# Nanobody design against a SAV0927 family protein

Target, a SAV0927 family protein from Gracilibacillus: MKKLTLSYIKDEKQNSETRLISFIGNTIRFDLAIIQSPLFHPDLLVIDLNTNKYSKIQLDTLLEPNYVEHTFQYNEMEADDIKKYLSPIIAAYK

Starting nanobody: EVQLVESGGGLVQPGGSLRLSCAASDYTVTIYLMGWYRQAPGKGREFVAAISYDGNTAYADSVKGRFTISRDNSKNTVYLQMNSLRAEDTAVYYCAAWTLDGGPSQYWGQGTQVTVSS

The site is largely helical, with target Leu59 and Leu63 in one stretch and Lys84, Tyr85, Pro88, Ala91 and Ala92 in another. The binder's CDR3 meets the first stretch, CDR2 and framework residues meet the second, and CDR1 spans both. Residues are numbered sequentially along each chain, not by an antibody scheme.

All structures and effects on binding here are computed predictions, not measurements.

## The CDR loops across the site

The first mutant combines Leu33Ala and Asn56Phe. Leu33 in CDR1 rests on target Leu59, Ser87 and Pro88, and Asn56 in CDR2 on target Tyr85. Calculations indicate that the pair strongly disfavors complex formation compared with the starting design. No reliable pose emerges, perhaps because alanine leaves a gap between the two stretches or phenylalanine is too bulky.

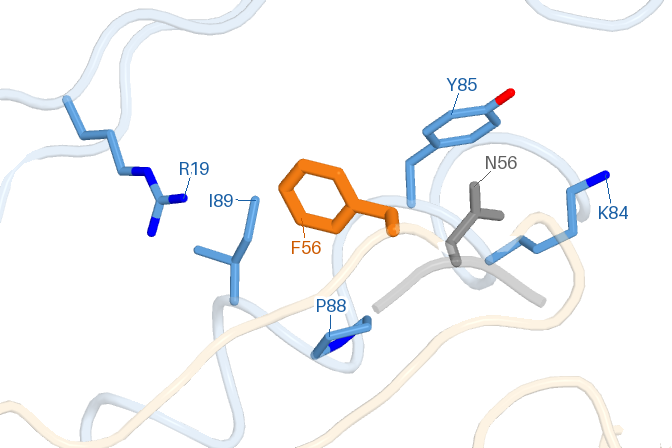
Asn56Phe near target Lys84, Tyr85 and Pro88, with the old side chain gray, the new one orange and target residues blue. Only one of the repeated predictions is pictured each time, with dashes for its possible hydrogen bonds; the text counts only contacts that most of the models share.

Gly103Leu and Gln106Glu alter CDR3, where Gly103 grazes target Glu64 and Gln106 has no lasting contact. After these mutations, the binder is expected to gain affinity over the starting design, and both are kept. Glu106 forms a salt bridge with target Lys94, against which binder Trp108 now also packs. Leu103 finds no steady partner, so the charge pair is the likelier cause.

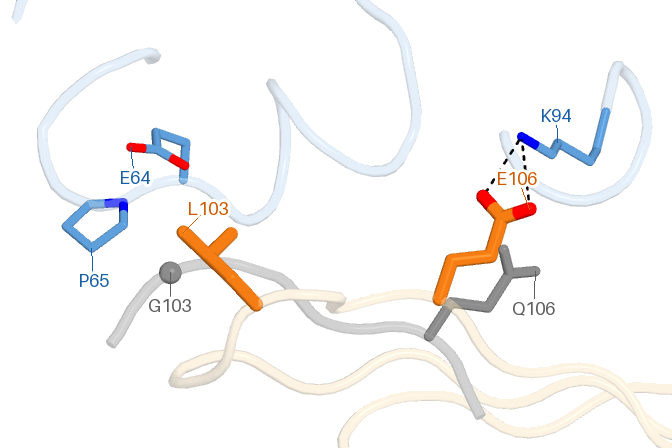
Gln106Glu and Gly103Leu with target Glu64, Pro65 and Lys94.

Tyr32Glu and Asn56Gln replace two residues that now hydrogen-bond to the backbone of target Lys84, with Tyr32 also lying against target Leu63, Lys83 and Lys84. The pair is predicted to be detrimental to binding relative to the best design so far, and is dropped. The binder adopts a different pose, with Glu32 on target Pro88 and Ala92 and Gln56 making only glancing contacts. Disturbing the contacts around target Lys84 may drive the shift.

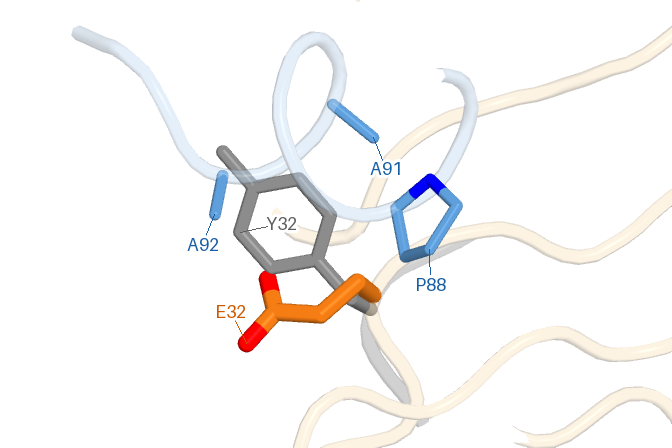
Tyr32Glu with target Pro88, Ala91 and Ala92, the old binder overlaid on the mutant's pose.

The next mutant carries Ala58Phe and Pro104Tyr. Ala58 touches target Pro88 and Ile89, while Pro104 has no stable contact at this stage. In the model, the pair strengthens the association, and both mutations join the best design so far. Phe58 extends its reach to target Arg19 and Ala92, and Tyr104 covers target Leu59, Asp60 and Leu63. Each ring plausibly buries nonpolar surface that the smaller residue leaves open, though their shares cannot be separated.

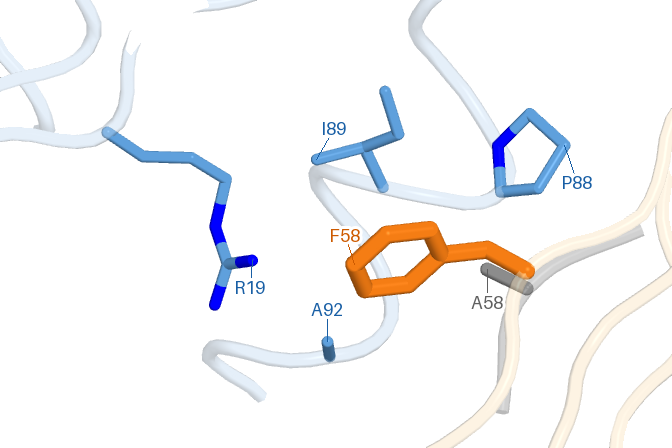
Ala58Phe with target Arg19, Pro88, Ile89 and Ala92.

Thr57Tyr and Tyr104Met change a threonine that skims target Pro88 and the ring on target Leu59, Asp60 and Leu63. Calculations indicate that the pair is roughly neutral toward complex formation, and it is not adopted. Tyr57 stays peripheral, while Met104 retains target Asp60 and Leu63 but not Leu59. A long nonpolar side chain may do much of the ring's job.

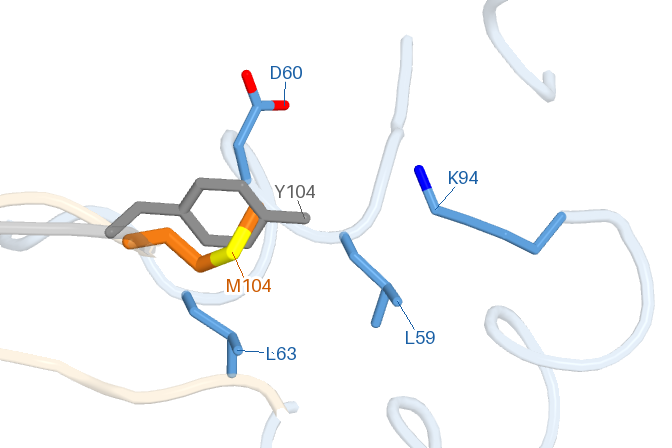
Tyr104Met with target Leu59, Asp60 and Leu63.

## Around target Pro88 and the flanking lysines

Ala50Leu and Thr57Lys both lie by target Pro88, which Ala50 sits against and Thr57 only brushes. With them, the binder is expected to lose much affinity relative to the best design so far. Leu50 reaches target Pro88 and Ala91, and Lys57 has no steady partner. Binder Leu33 loses target Leu59, binder Phe47 loses target Ala91, and binder Tyr32 moves its hydrogen bond to target Ser87. Although binder Trp108 picks up target Lys94, the pattern suggests that leucine wedges the surfaces apart.

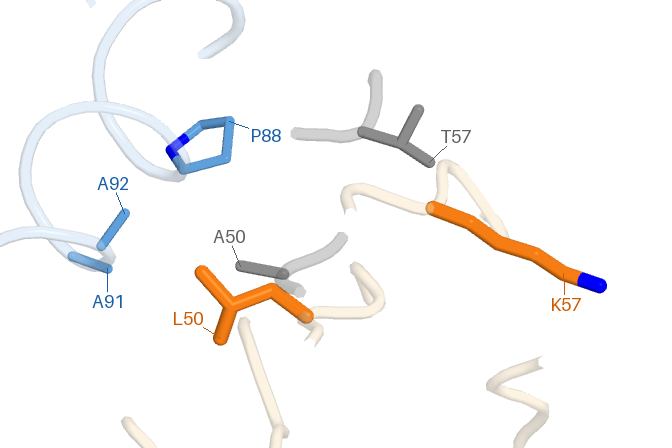
Ala50Leu and Thr57Lys with target Pro88, Ala91 and Ala92.

Tyr32Trp and Glu106Gln act on separate patches: Tyr32 contacts target Leu63, Lys83 and the Lys84 backbone, and Glu106 pairs with target Lys94. The combination is predicted to be highly detrimental to binding. The model cannot place this mutant with confidence. Glutamine lacks the charge for a salt bridge, and tryptophan may crowd the helix.

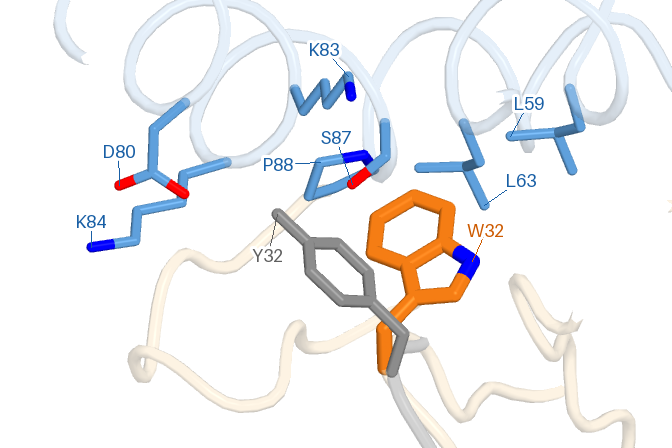
Tyr32Trp overlaid on the earlier pose, with target Leu63, Lys83 and Lys84.

Asp54Glu and Asn56Lys alter two residues on target Lys84, with Asn56 also touching target Tyr85. Relative to the best design so far, they greatly weaken the modelled association. There is no dependable pose to inspect, but a lysine beside target Lys84 could be repelled, and glutamate may carry its charge too far out.

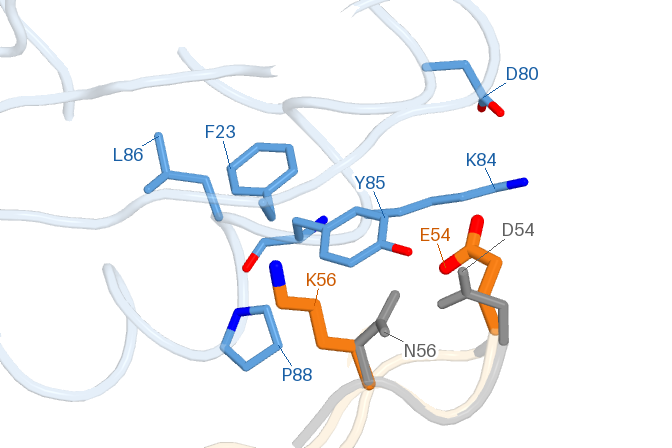
Asn56Lys and Asp54Glu overlaid on the earlier pose, with target Lys84, Tyr85 and Pro88.

## The nonpolar patches at target Ile89 and Leu59

Ser52Tyr comes with Phe58Met. Ser52 lightly touches target Lys84, Ser87 and Pro88, and Phe58 covers target Arg19, Pro88, Ile89 and Ala92. Calculations indicate that this mutant strongly disfavors complex formation. Its placement is uncertain; tyrosine may not fit the serine's space, and methionine may be a poor substitute for a flat ring.

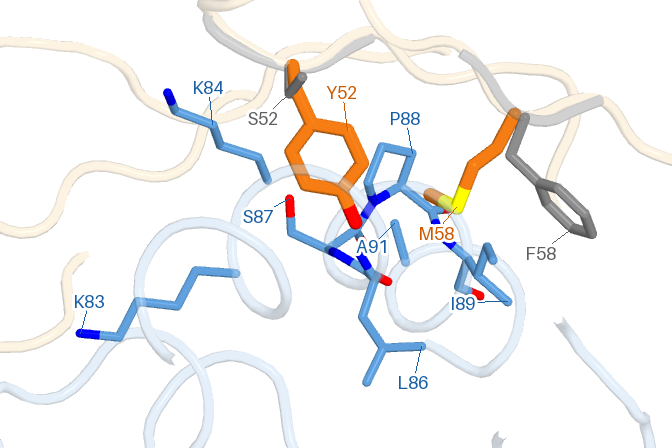
Phe58Met and Ser52Tyr overlaid on the earlier pose, with target Lys84, Ser87, Pro88 and Ile89.

Asn56Asp and Phe58Asp put acids in place of the amide on target Lys84 and Tyr85 and the ring by target Arg19 and Ile89. A large loss in affinity is predicted, and no clear pose results. Despite the nearby positive charges, stripping water from carboxylates over a largely nonpolar patch probably costs too much.

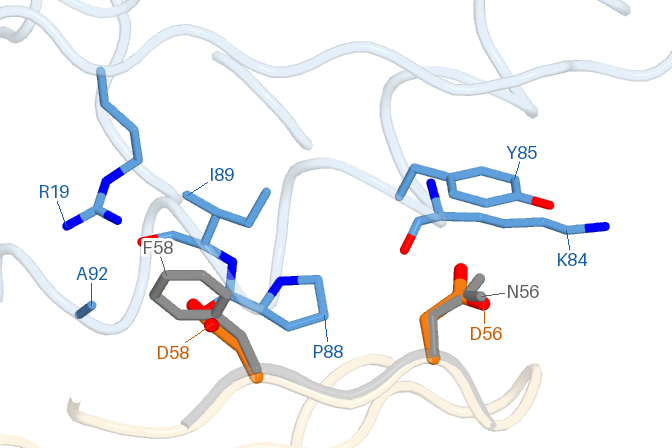
Phe58Asp and Asn56Asp overlaid on the earlier pose, with target Arg19, Lys84, Tyr85 and Pro88.

Phe58Pro and Tyr104Lys replace the rings over target Ile89 and Leu59, respectively. They are expected to be very harmful to binding compared with the best design so far. The binding geometry is unresolved. Proline offers less surface and may distort the backbone, while lysine brings a charge close to the target's leucines.

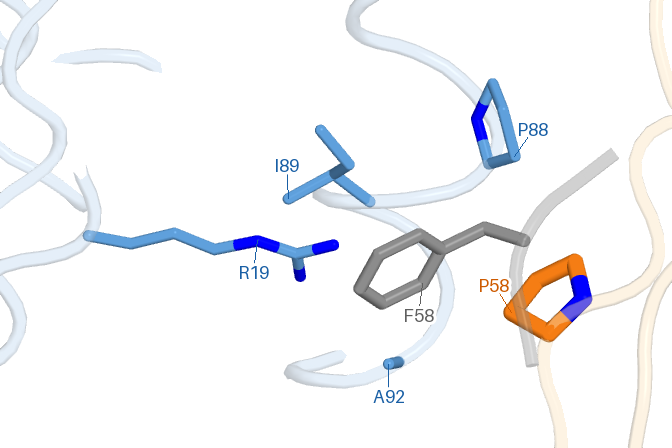
Phe58Pro with target Arg19, Pro88, Ile89 and Ala92.

Leu33Gln and Trp98Tyr change two residues that share target Leu59. Leu33 also meets target Ser87 and Pro88, and Trp98 meets target Lys94. The pair sharply weakens the computed association and gives no trustworthy pose. A polar amide and a smaller ring presumably cover the target leucine less well.

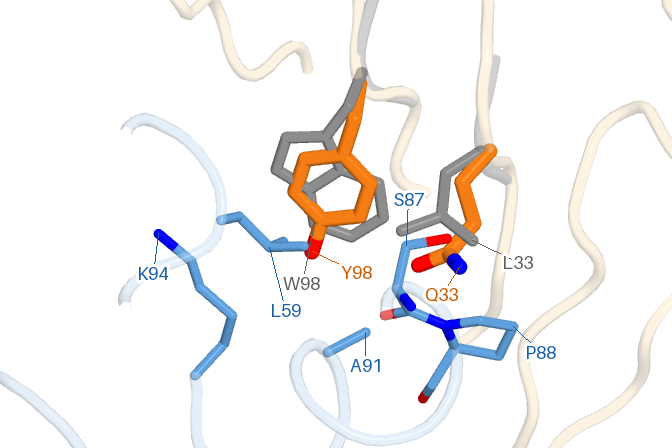
Leu33Gln and Trp98Tyr overlaid on the earlier pose, with target Leu59, Pro88 and Lys94.

Val29Phe changes a CDR1 residue with no regular target contact, and Phe58Ala removes the ring on target Arg19, Pro88, Ile89 and Ala92. By calculation, they heavily disfavor complex formation. Ala58 holds only target Pro88, and Phe29 still makes no steady contact. Lost packing at 58 is the simplest reading, although an effect on CDR1 shape remains possible.

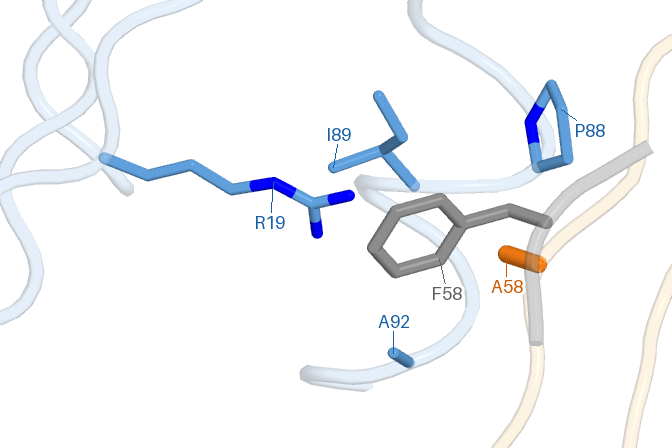
Phe58Ala with target Arg19, Pro88, Ile89 and Ala92.

## The edge at target Lys84 and Tyr85

The best design so far still carries Ala58Phe, Gly103Leu, Pro104Tyr and Gln106Glu. Tyr32Val and Asn56Ile replace its two hydrogen-bond partners for the target Lys84 backbone, which also touch target Leu63 and Tyr85, respectively. The binder is predicted to gain affinity, and both mutations are kept. Val32 only grazes target Leu63, while Ile56 lies against target Tyr85 and Pro88. This nonpolar packing may outweigh the lost hydrogen bonds, but neither mutation is tested alone.

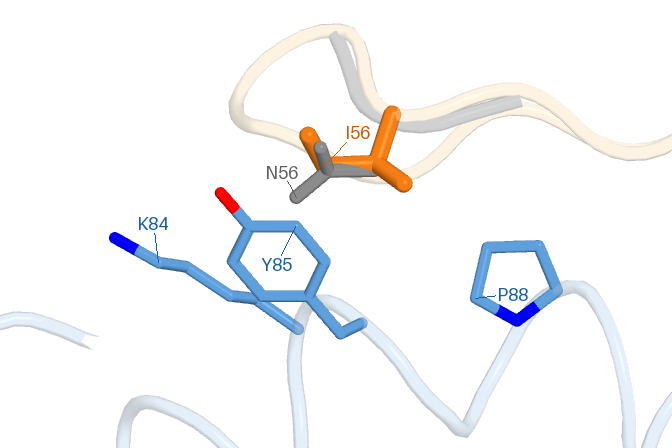
Asn56Ile with target Lys84, Tyr85 and Pro88.

Ile56Asn reverts the residue on target Tyr85 and Pro88, and Leu100Ile reshapes one on target Leu63. The pair is predicted to be severely detrimental to binding relative to the best design so far, and is dropped. Ile100 keeps its contact, but Asn56 has no stable partner and does not recover its earlier hydrogen bond. That points to the loss of Ile56, without clearing Leu100Ile.

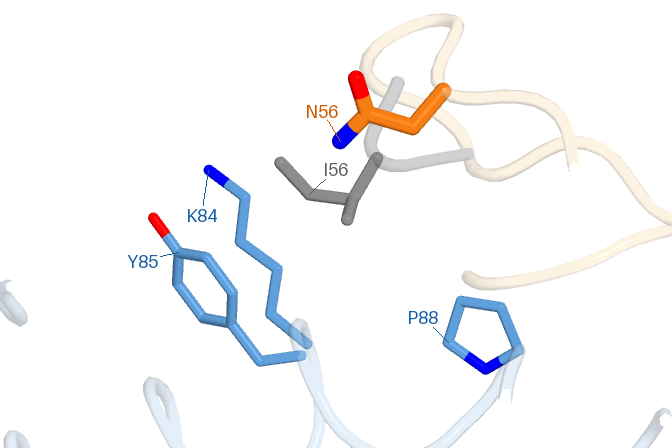
Ile56Asn with target Lys84, Tyr85 and Pro88.

Asp54Asn and Ile56Val alter an aspartate now salt-bridged to target Lys84 and the isoleucine on target Tyr85 and Pro88. They greatly weaken the predicted association and are not kept. The model settles on no convincing pose. Both changes are small in shape, so the missing charge, the shorter nonpolar reach or both may matter considerably.

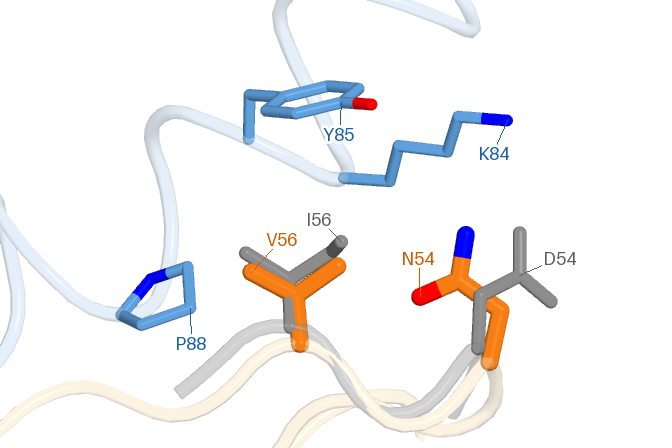
Ile56Val and Asp54Asn overlaid on the earlier pose, with target Lys84, Tyr85 and Pro88.

## The whole interface

The best design overall carries Tyr32Val, Asn56Ile, Ala58Phe, Gly103Leu, Pro104Tyr and Gln106Glu. It is predicted to bind far better than the starting nanobody, with a confidently modelled interface.

Its sequence: EVQLVESGGGLVQPGGSLRLSCAASDYTVTIVLMGWYRQAPGKGREFVAAISYDGITFYADSVKGRFTISRDNSKNTVYLQMNSLRAEDTAVYYCAAWTLDGLYSEYWGQGTQVTVSS

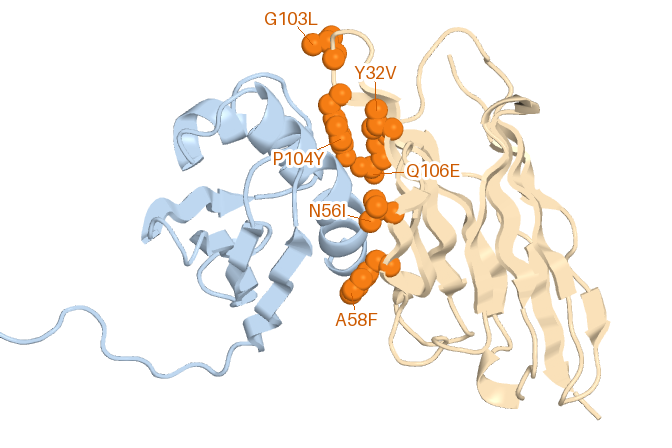
The whole final complex, with the target pale blue, the binder pale orange and side chains that differ from the start as orange spheres.

The predictions favor broad nonpolar cover flanked by acids, though every preference is inferred from paired mutations. Around target Pro88, that means an aromatic ring at binder position 58, isoleucine at 56 and small residues at 50 and 52. Over target Leu59 and Leu63, it means binder Leu33, Trp98 and Leu100, with tyrosine or perhaps methionine at 104.

Binder Asp54 and Glu106 pair with target Lys84 and Lys94, respectively. In the binder's framework, Tyr37 hydrogen-bonds to the backbone of target Ala91, and Phe47 covers target Ala91 and Ala92, though neither is varied.

The predictions disfavor designs that add bulk at 50 or 52, put charge at 56 or 58, remove the ring at 58, make position 33 small or polar, or neutralize either acid.